Mutating a minibinder against a bacterial Bro-N domain-containing protein

Target sequence: MNALKIFNHATFGNVRAVDRGGQPWFVAKDVCDCLDIRTNDAANSLDEDEKGYESIVSLGGAQQTLIISEPGLYSLILRSRKPDAKAFKRWLVHEVPRPEAGSAGPTAGRRCRSPCLQELDG

Starting binder sequence: SNHILRAINFIILSVLKFKLEKMKGKKRRRIRRRIRRADRRFNRGEISEKDLEEALEMLRDIKKEMEQ

Co-folded model of the target and the binder:
Amino acid sequence: MNALKIFNHATFGNVRAVDRGGQPWFVAKDVCDCLDIRTNDAANSLDEDEKGYESIVSLGGAQQTLIISEPGLYSLILRSRKPDAKAFKRWLVHEVPRPEAGSAGPTAGRRCRSPCLQELDG
Amino acid sequence: SNHILRAINFIILSVLKFKLEKMKGKKRRRIRRRIRRADRRFNRGEISEKDLEEALEMLRDIKKEMEQ
Repeated sequence: MNALKIFNHATFGNVRAVDRGGQPWFVAKDVCDCLDIRTNDAANSLDEDEKGYESIVSLGGAQQTLIISEPGLYSLILRSRKPDAKAFKRWLVHEVPRPEAGSAGPTAGRRCRSPCLQELDG
Repeated sequence: SNHILRAINFIILSVLKFKLEKMKGKKRRRIRRRIRRADRRFNRGEISEKDLEEALEMLRDIKKEMEQ
């Protein structure tokens, strides 16, 4: 069941995905176009297990197309230096436990707004 | 502007829709309702960090469900 799935939006166009071993893999170009980054830069920043190739049919026939795993997708978002990625970075902090919240001293604990879900400065 | 935040949100919603097809049971229905609400808000142009946090929380909920 390696059917191609297409998620369409008026603003972002099509994002193509395939099922690989029960996991979603996304066409790199489609994701990179959404994130406004260069596909080659994205590919170079990903580990070998976060990228791969899938034969996808186009007007010129079947073409080997770069695809990105779900972890690879998160890696691209995390490595973004754009301000809009802060929300995703904050989410990752909540996903990874912080068992040493009290040992970092007053500075880290006193200014810890994200884990407390307090309002951020705009 | 919020273009990158919207892009990230759209991508996460796409991941959610893909994973929803693999789910079964009552949590599938609850998560589907949450996804439809988020999709509707996204299509209206409403974008906030809360919308992204909700989408990511849904990913966490699905991950827990699939681990069982």

The target is a bacterial Bro-N domain-containing protein, and the binder has 68 residues in three helices. Helix 1 lies across the target's strand residues Phe7, Phe12, Val15 and Phe26 and its helical residues Cys34, Leu35 and Leu73. Helix 2 touches target His9 and Phe12, while helix 3 starts out near target Phe88 and Trp91. Every structure and binding effect here is computed, not measured.

1. Q: Is predicted binding preserved in the E57N variant? A: Yes, essentially preserved. Binder Glu57, on helix 3, only grazes target Trp91, and the uncharged Asn does the same. The starting design stays.

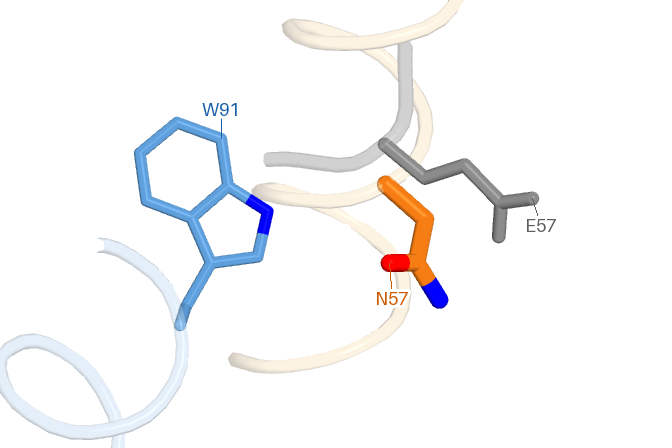
E57N beside target Trp91, with the old side chain gray, the new one orange and target residues blue, as in all close-ups. The close-ups each come from a single predicted structure, whose polar contacts are dashed; some don't hold up in repeat predictions, and the text doesn't count them.

2. Q: What is the predicted binding consequence of F10D? A: Decline. Binder Phe10, on helix 1, nestles among target Phe7, Asn8, His9, Phe12, Val15 and Cys34. Asp instead hydrogen-bonds to target Asn14, and the binder shifts position. A small, charged side chain probably cannot replace a ring in this largely nonpolar pocket, and Phe stays.

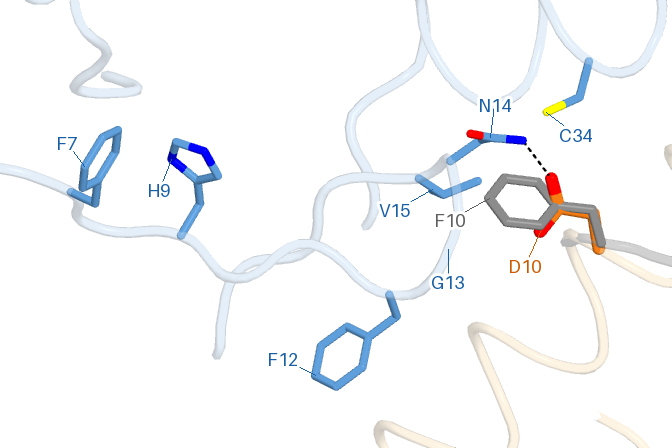
F10D with target Phe7, His9, Phe12, Asn14, Val15 and Cys34.

3. Q: Does I4M/I11L/K19Y give better predicted affinity than the best design so far? A: Yes, better predicted affinity. On helix 1, Met4 keeps the old contacts with target Leu35, Lys82 and Asp84. Leu11 adds target Val15 and Val31 to Cys34, Leu35 and Leu73, suggesting a closer hydrophobic fit. Tyr19 trades a salt bridge to target Glu70 for a hydrogen bond and rests against target Pro24, while binder Lys63 now pairs with Glu70. No mutation can claim the credit alone, and all three are carried forward.

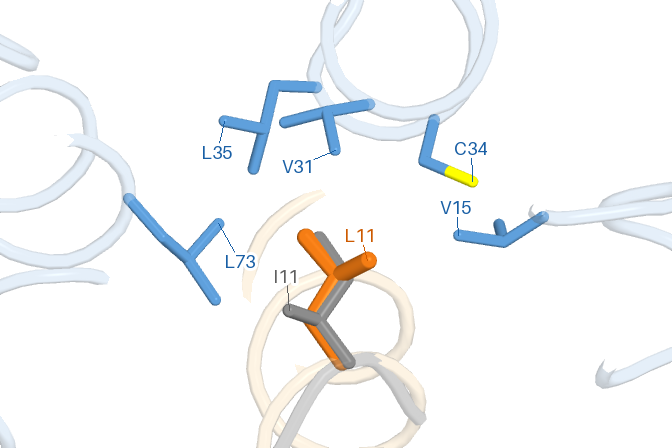
I11L with target Val15, Val31, Cys34, Leu35 and Leu73.

4. Q: Does the R6Y variant preserve modelled binding? A: Yes, it is about unchanged. Arg and Tyr at this helix 1 position both lean on target Phe12, so the ring brings no new partner. Arg6 stays.

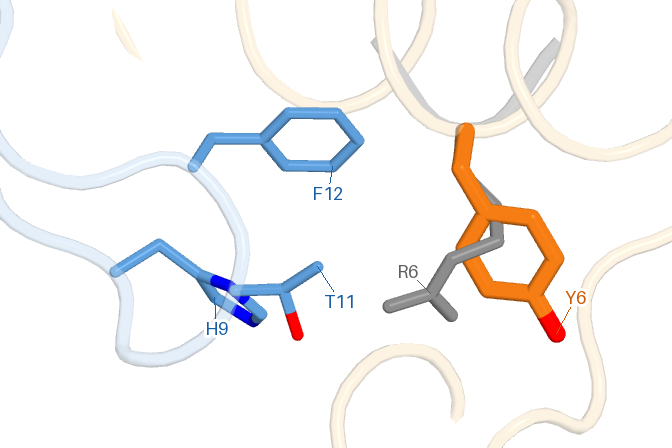
R6Y near target His9, Thr11 and Phe12.

5. Q: In brief, what is the predicted consequence of A7Y/L56M/L59F? A: A large decline. Tyr7 touches target Phe12 and Cys34, as Ala did, and Met56 keeps target Phe88 and Trp91. On helix 3, Phe59 meets target Glu70 where Leu met Tyr74, and binder His3 loses target Phe12. The added bulk at 7 or 59 may crowd the interface, but neither is tested alone. All three are dropped.

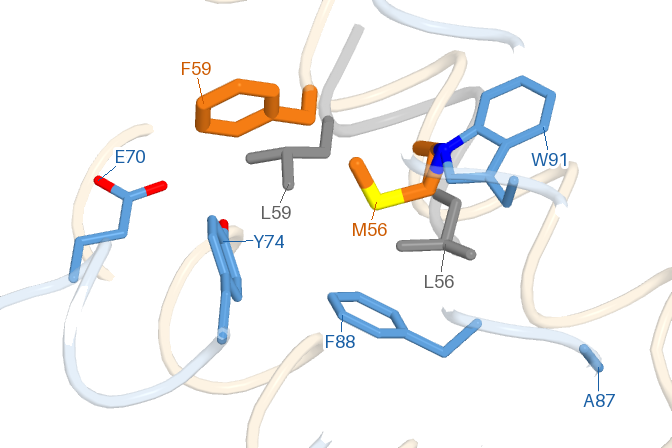
L56M and L59F with target Glu70, Tyr74, Phe88 and Trp91.

6. Q: Is L56Y expected to bind more tightly than the best design so far? A: No, expected affinity is about equal. Binder Leu56 touches target Phe88 and Trp91, whereas Tyr touches only Phe88. The Trp91 contact seems dispensable, but Leu stays.

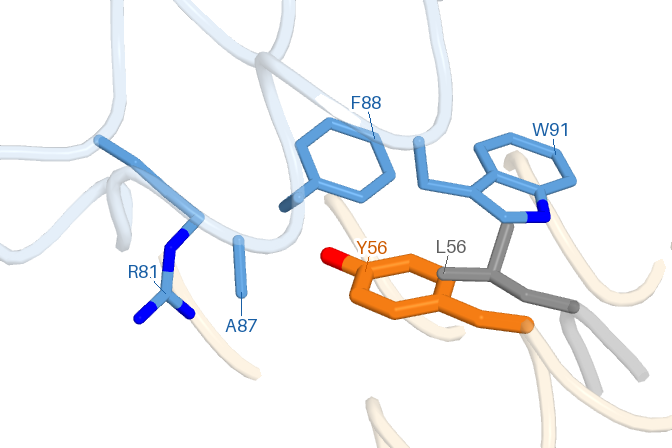
L56Y near target Arg81, Ala87, Phe88 and Trp91.

7. Q: Is computed binding preserved in M4L/L5Y/F18L? A: No, it's reduced. Leu4 loses target Leu35, and Tyr5 lacks the earlier backbone hydrogen bond to target Asp84. Leu18 gives up target Asp19, Gly22 and Gln23 for Phe7, Ala17 and Phe26. Met4's reach or Phe18's broad ring may matter, though the effects cannot be separated. None is kept.

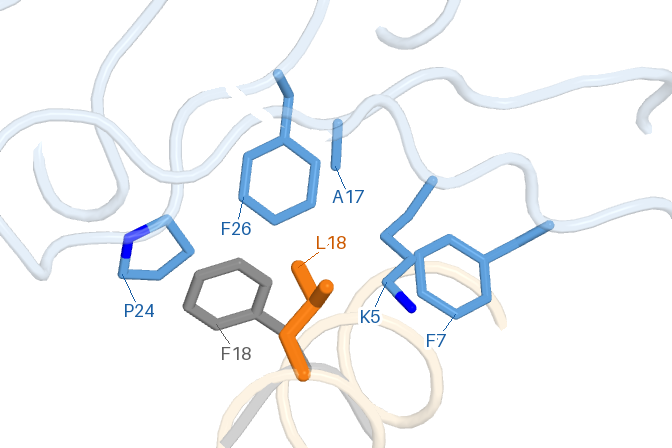
F18L with target Lys5, Phe7, Ala17, Pro24 and Phe26, the old binder overlaid on the new pose.

8. Q: What effect is predicted for N2F? A: None. Binder Asn2, at the start of helix 1, hardly reaches target Asp84. Phe2 forms a backbone hydrogen bond to it, which needs no aromatic ring and brings no clear gain. Asn stays.

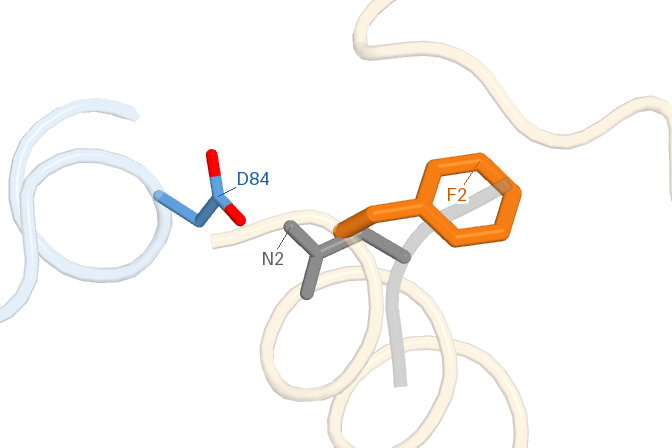
N2F beside target Asp84.

9. Q: Does S14T/E21L/E49T improve predicted affinity over the best design so far? A: No, it is about equal. Thr14 adds target Val15 to its Phe7 contact, Leu21 replaces a salt bridge to target Lys5 with packing, and Thr49 still touches target Ala87. Binder Phe10 and Leu11 lose target Phe7 and Val15 respectively, so gains and losses may cancel. The set is not adopted.

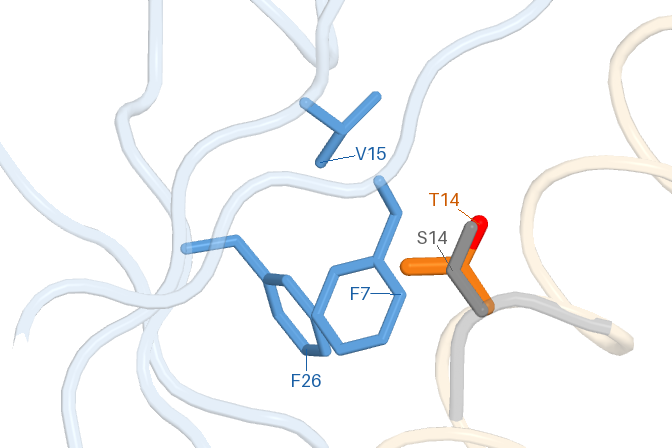
S14T with target Phe7, Val15 and Phe26.

10. Q: Does predicted binding hold up in N2D/F10H/L52E? A: Yes, essentially. Asp2 has no stable partner, and Glu52 exchanges packing on target Ala87 and Phe88 for a salt bridge to target Arg81. His10 retains target His9, Phe12 and Val15 but loses Phe7, Asn8 and Cys34. Its ring may fill the pocket better than Asp did, or the new salt bridge may compensate. The best design so far stands.

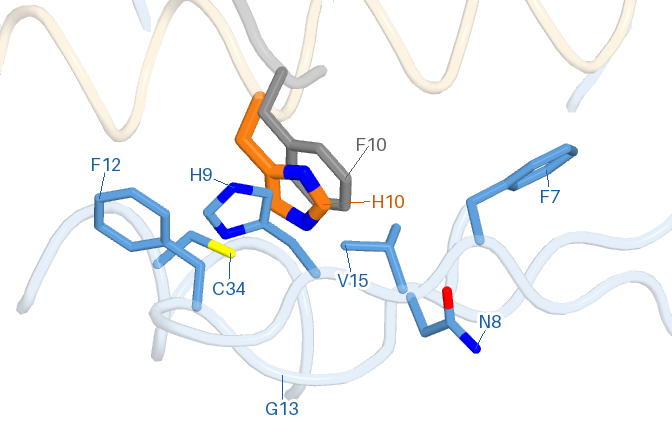
F10H with target Phe7, His9, Phe12, Val15 and Cys34.

11. Q: What is the modelled consequence of F42L? A: Improvement. Binder Phe42, on helix 2, touches target His9 and Phe12, while Leu touches only His9. Binder Met4 and Ile8 also lose target Asp84 and Ala85, so the contacts don't explain the gain. Perhaps the smaller side chain lets the helices settle more comfortably. Leu42 is carried forward.

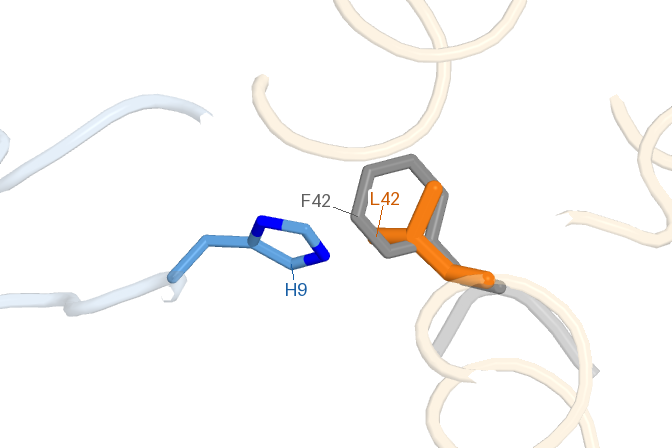
F42L beside target His9, the old binder overlaid on the new pose.

12. Q: Does R60K give better computed affinity than the best design so far? A: No, about equal. Binder Arg60, on helix 3, has no lasting target contact in this design. Lys keeps the positive charge and only brushes target Trp91 and Glu95. Arg stays.

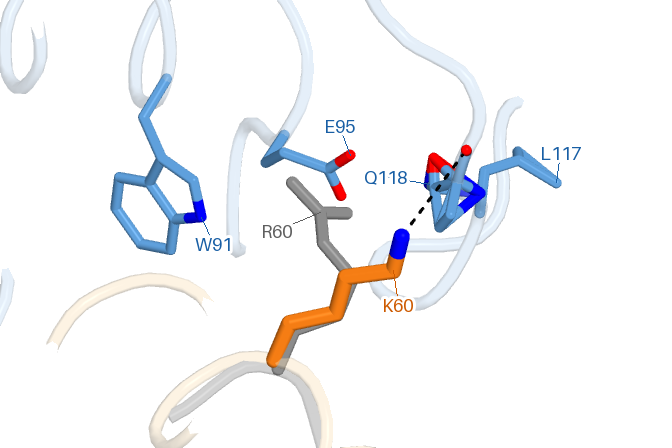
R60K near target Trp91 and Glu95, the old binder overlaid on the new pose.

13. Q: Is predicted binding preserved in K17A/Y19D/E57K? A: No, it's reduced. Ala17 still touches target Phe7, and position 57 has no steady partner before or after. Binder Asp19 gives up Tyr's packing and hydrogen bond and puts a negative charge beside target Glu70. Repulsion is a plausible cause, though this mutation is not isolated. All three are dropped.

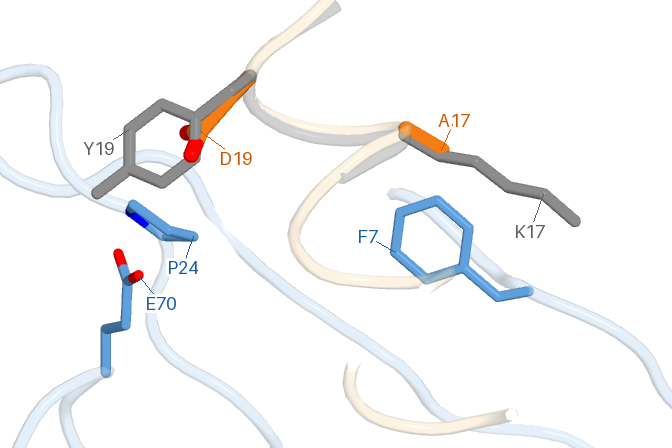
Y19D and K17A with target Phe7, Pro24 and Glu70, the old binder overlaid on the new pose.

14. Q: What effect is computed for S14A? A: None. Ser and Ala at this helix 1 position both sit against target Phe7, so the hydroxyl appears unnecessary. Ser14 stays.

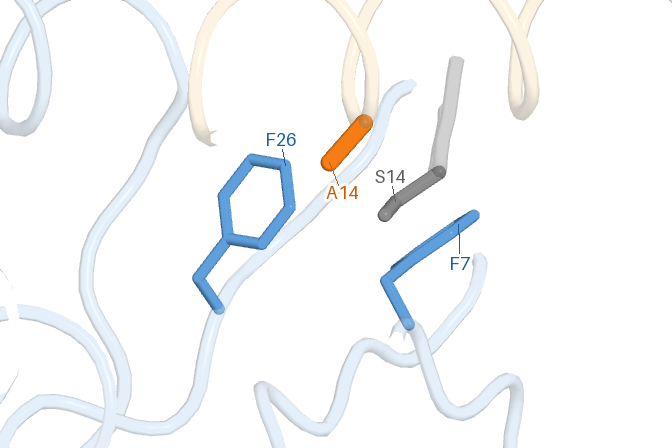
S14A with target Phe7 and Phe26.

15. Q: Does E57K raise predicted affinity above the best design so far? A: No, it is about equal. Neither Glu nor Lys at binder position 57 engages the target steadily. This points to the mutations at 17 and 19 as the source of variant 13's decline. Glu stays.

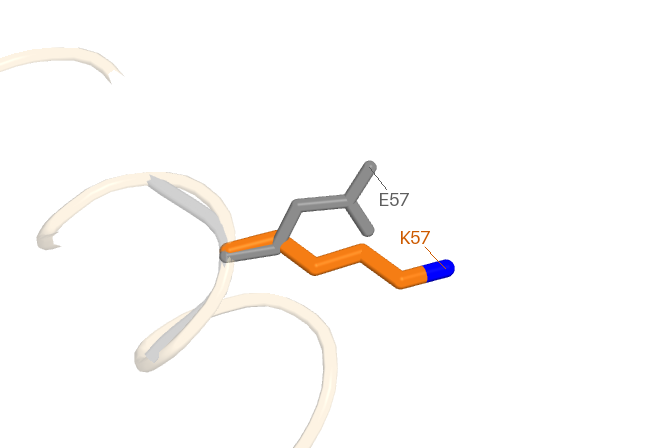
E57K, the old binder overlaid on the new pose, with no target residue near enough to draw.

16. Q: Is modelled binding preserved in R6Y/E57N/R60K? A: Yes, essentially preserved. Tyr6 keeps target Phe12, Asn57 skims target Trp91, and Lys60 forms a salt bridge with target Glu95. That pairing may be too exposed to water to add much. The set is not adopted.

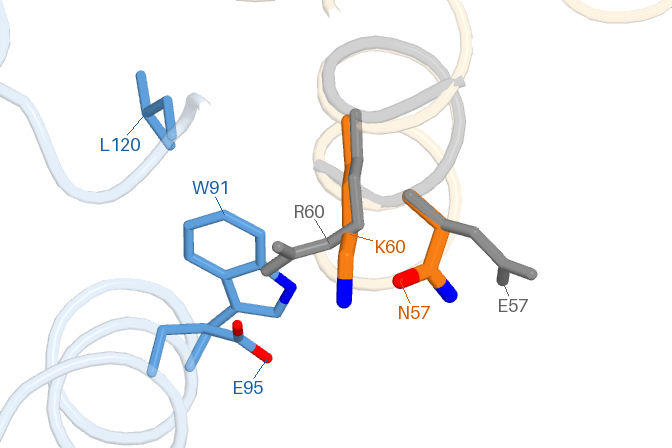
R60K and E57N near target Trp91 and Glu95, the old binder overlaid on the new pose.

17. Q: What is the predicted consequence of R6Y/N9Y/S14A? A: None. Tyr6 and Ala14 keep target Phe12 and Phe7 respectively. Binder position 9, on helix 1, has no steady target contact as Asn or Tyr, so its new ring goes unused. None is kept.

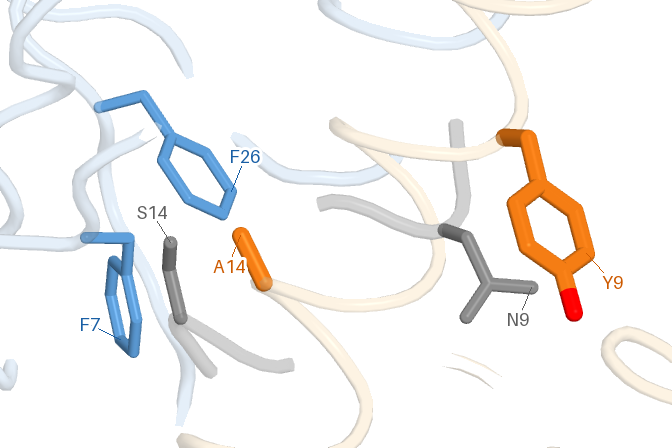
S14A and N9Y with target Phe7 and Phe26.

The best design overall is variant 11, carrying I4M/I11L/K19Y/F42L. It is predicted to bind far better than the starting design, with a confidently modelled interface.

Final binder sequence: SNHMLRAINFLILSVLKFYLEKMKGKKRRRIRRRIRRADRRLNRGEISEKDLEEALEMLRDIKKEMEQ

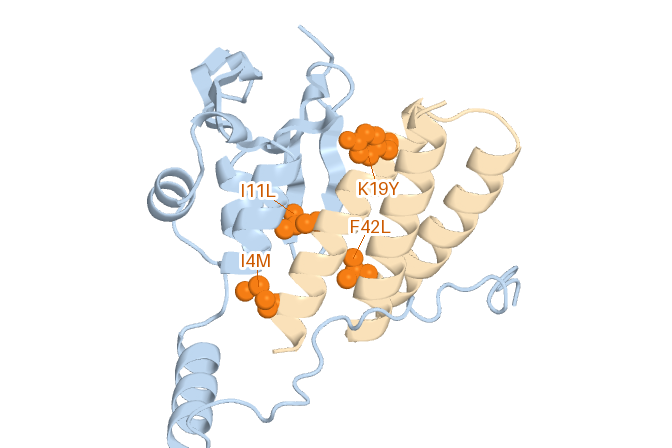
The final complex, with the target pale blue, the binder pale orange and the mutated side chains as orange spheres.

So what does this target want? The predictions favor an interface carried by the mostly nonpolar face of binder helix 1. That means a ring at 10 against target Phe12 and Val15, Leu11 against target Val31, Cys34, Leu35 and Leu73, and Phe18 by target Pro24. Met4 reaches target Leu35, and Tyr19 both packs and hydrogen-bonds at target Glu70, although the support for positions 4, 11, 18 and 19 comes from combined mutations. On helix 2, Leu is favored over Phe at 42, beside target His9.

Binder Glu21, Lys22 and Lys63 complement the charges of target Lys5, Asp19 and Glu70, while binder positions 2, 6, 14, 56, 57 and 60 tolerate substitution with little predicted effect. The predictions argue against Asp at binder position 10 and, less certainly, against a negative charge at 19 or bulky rings at 7 and 59.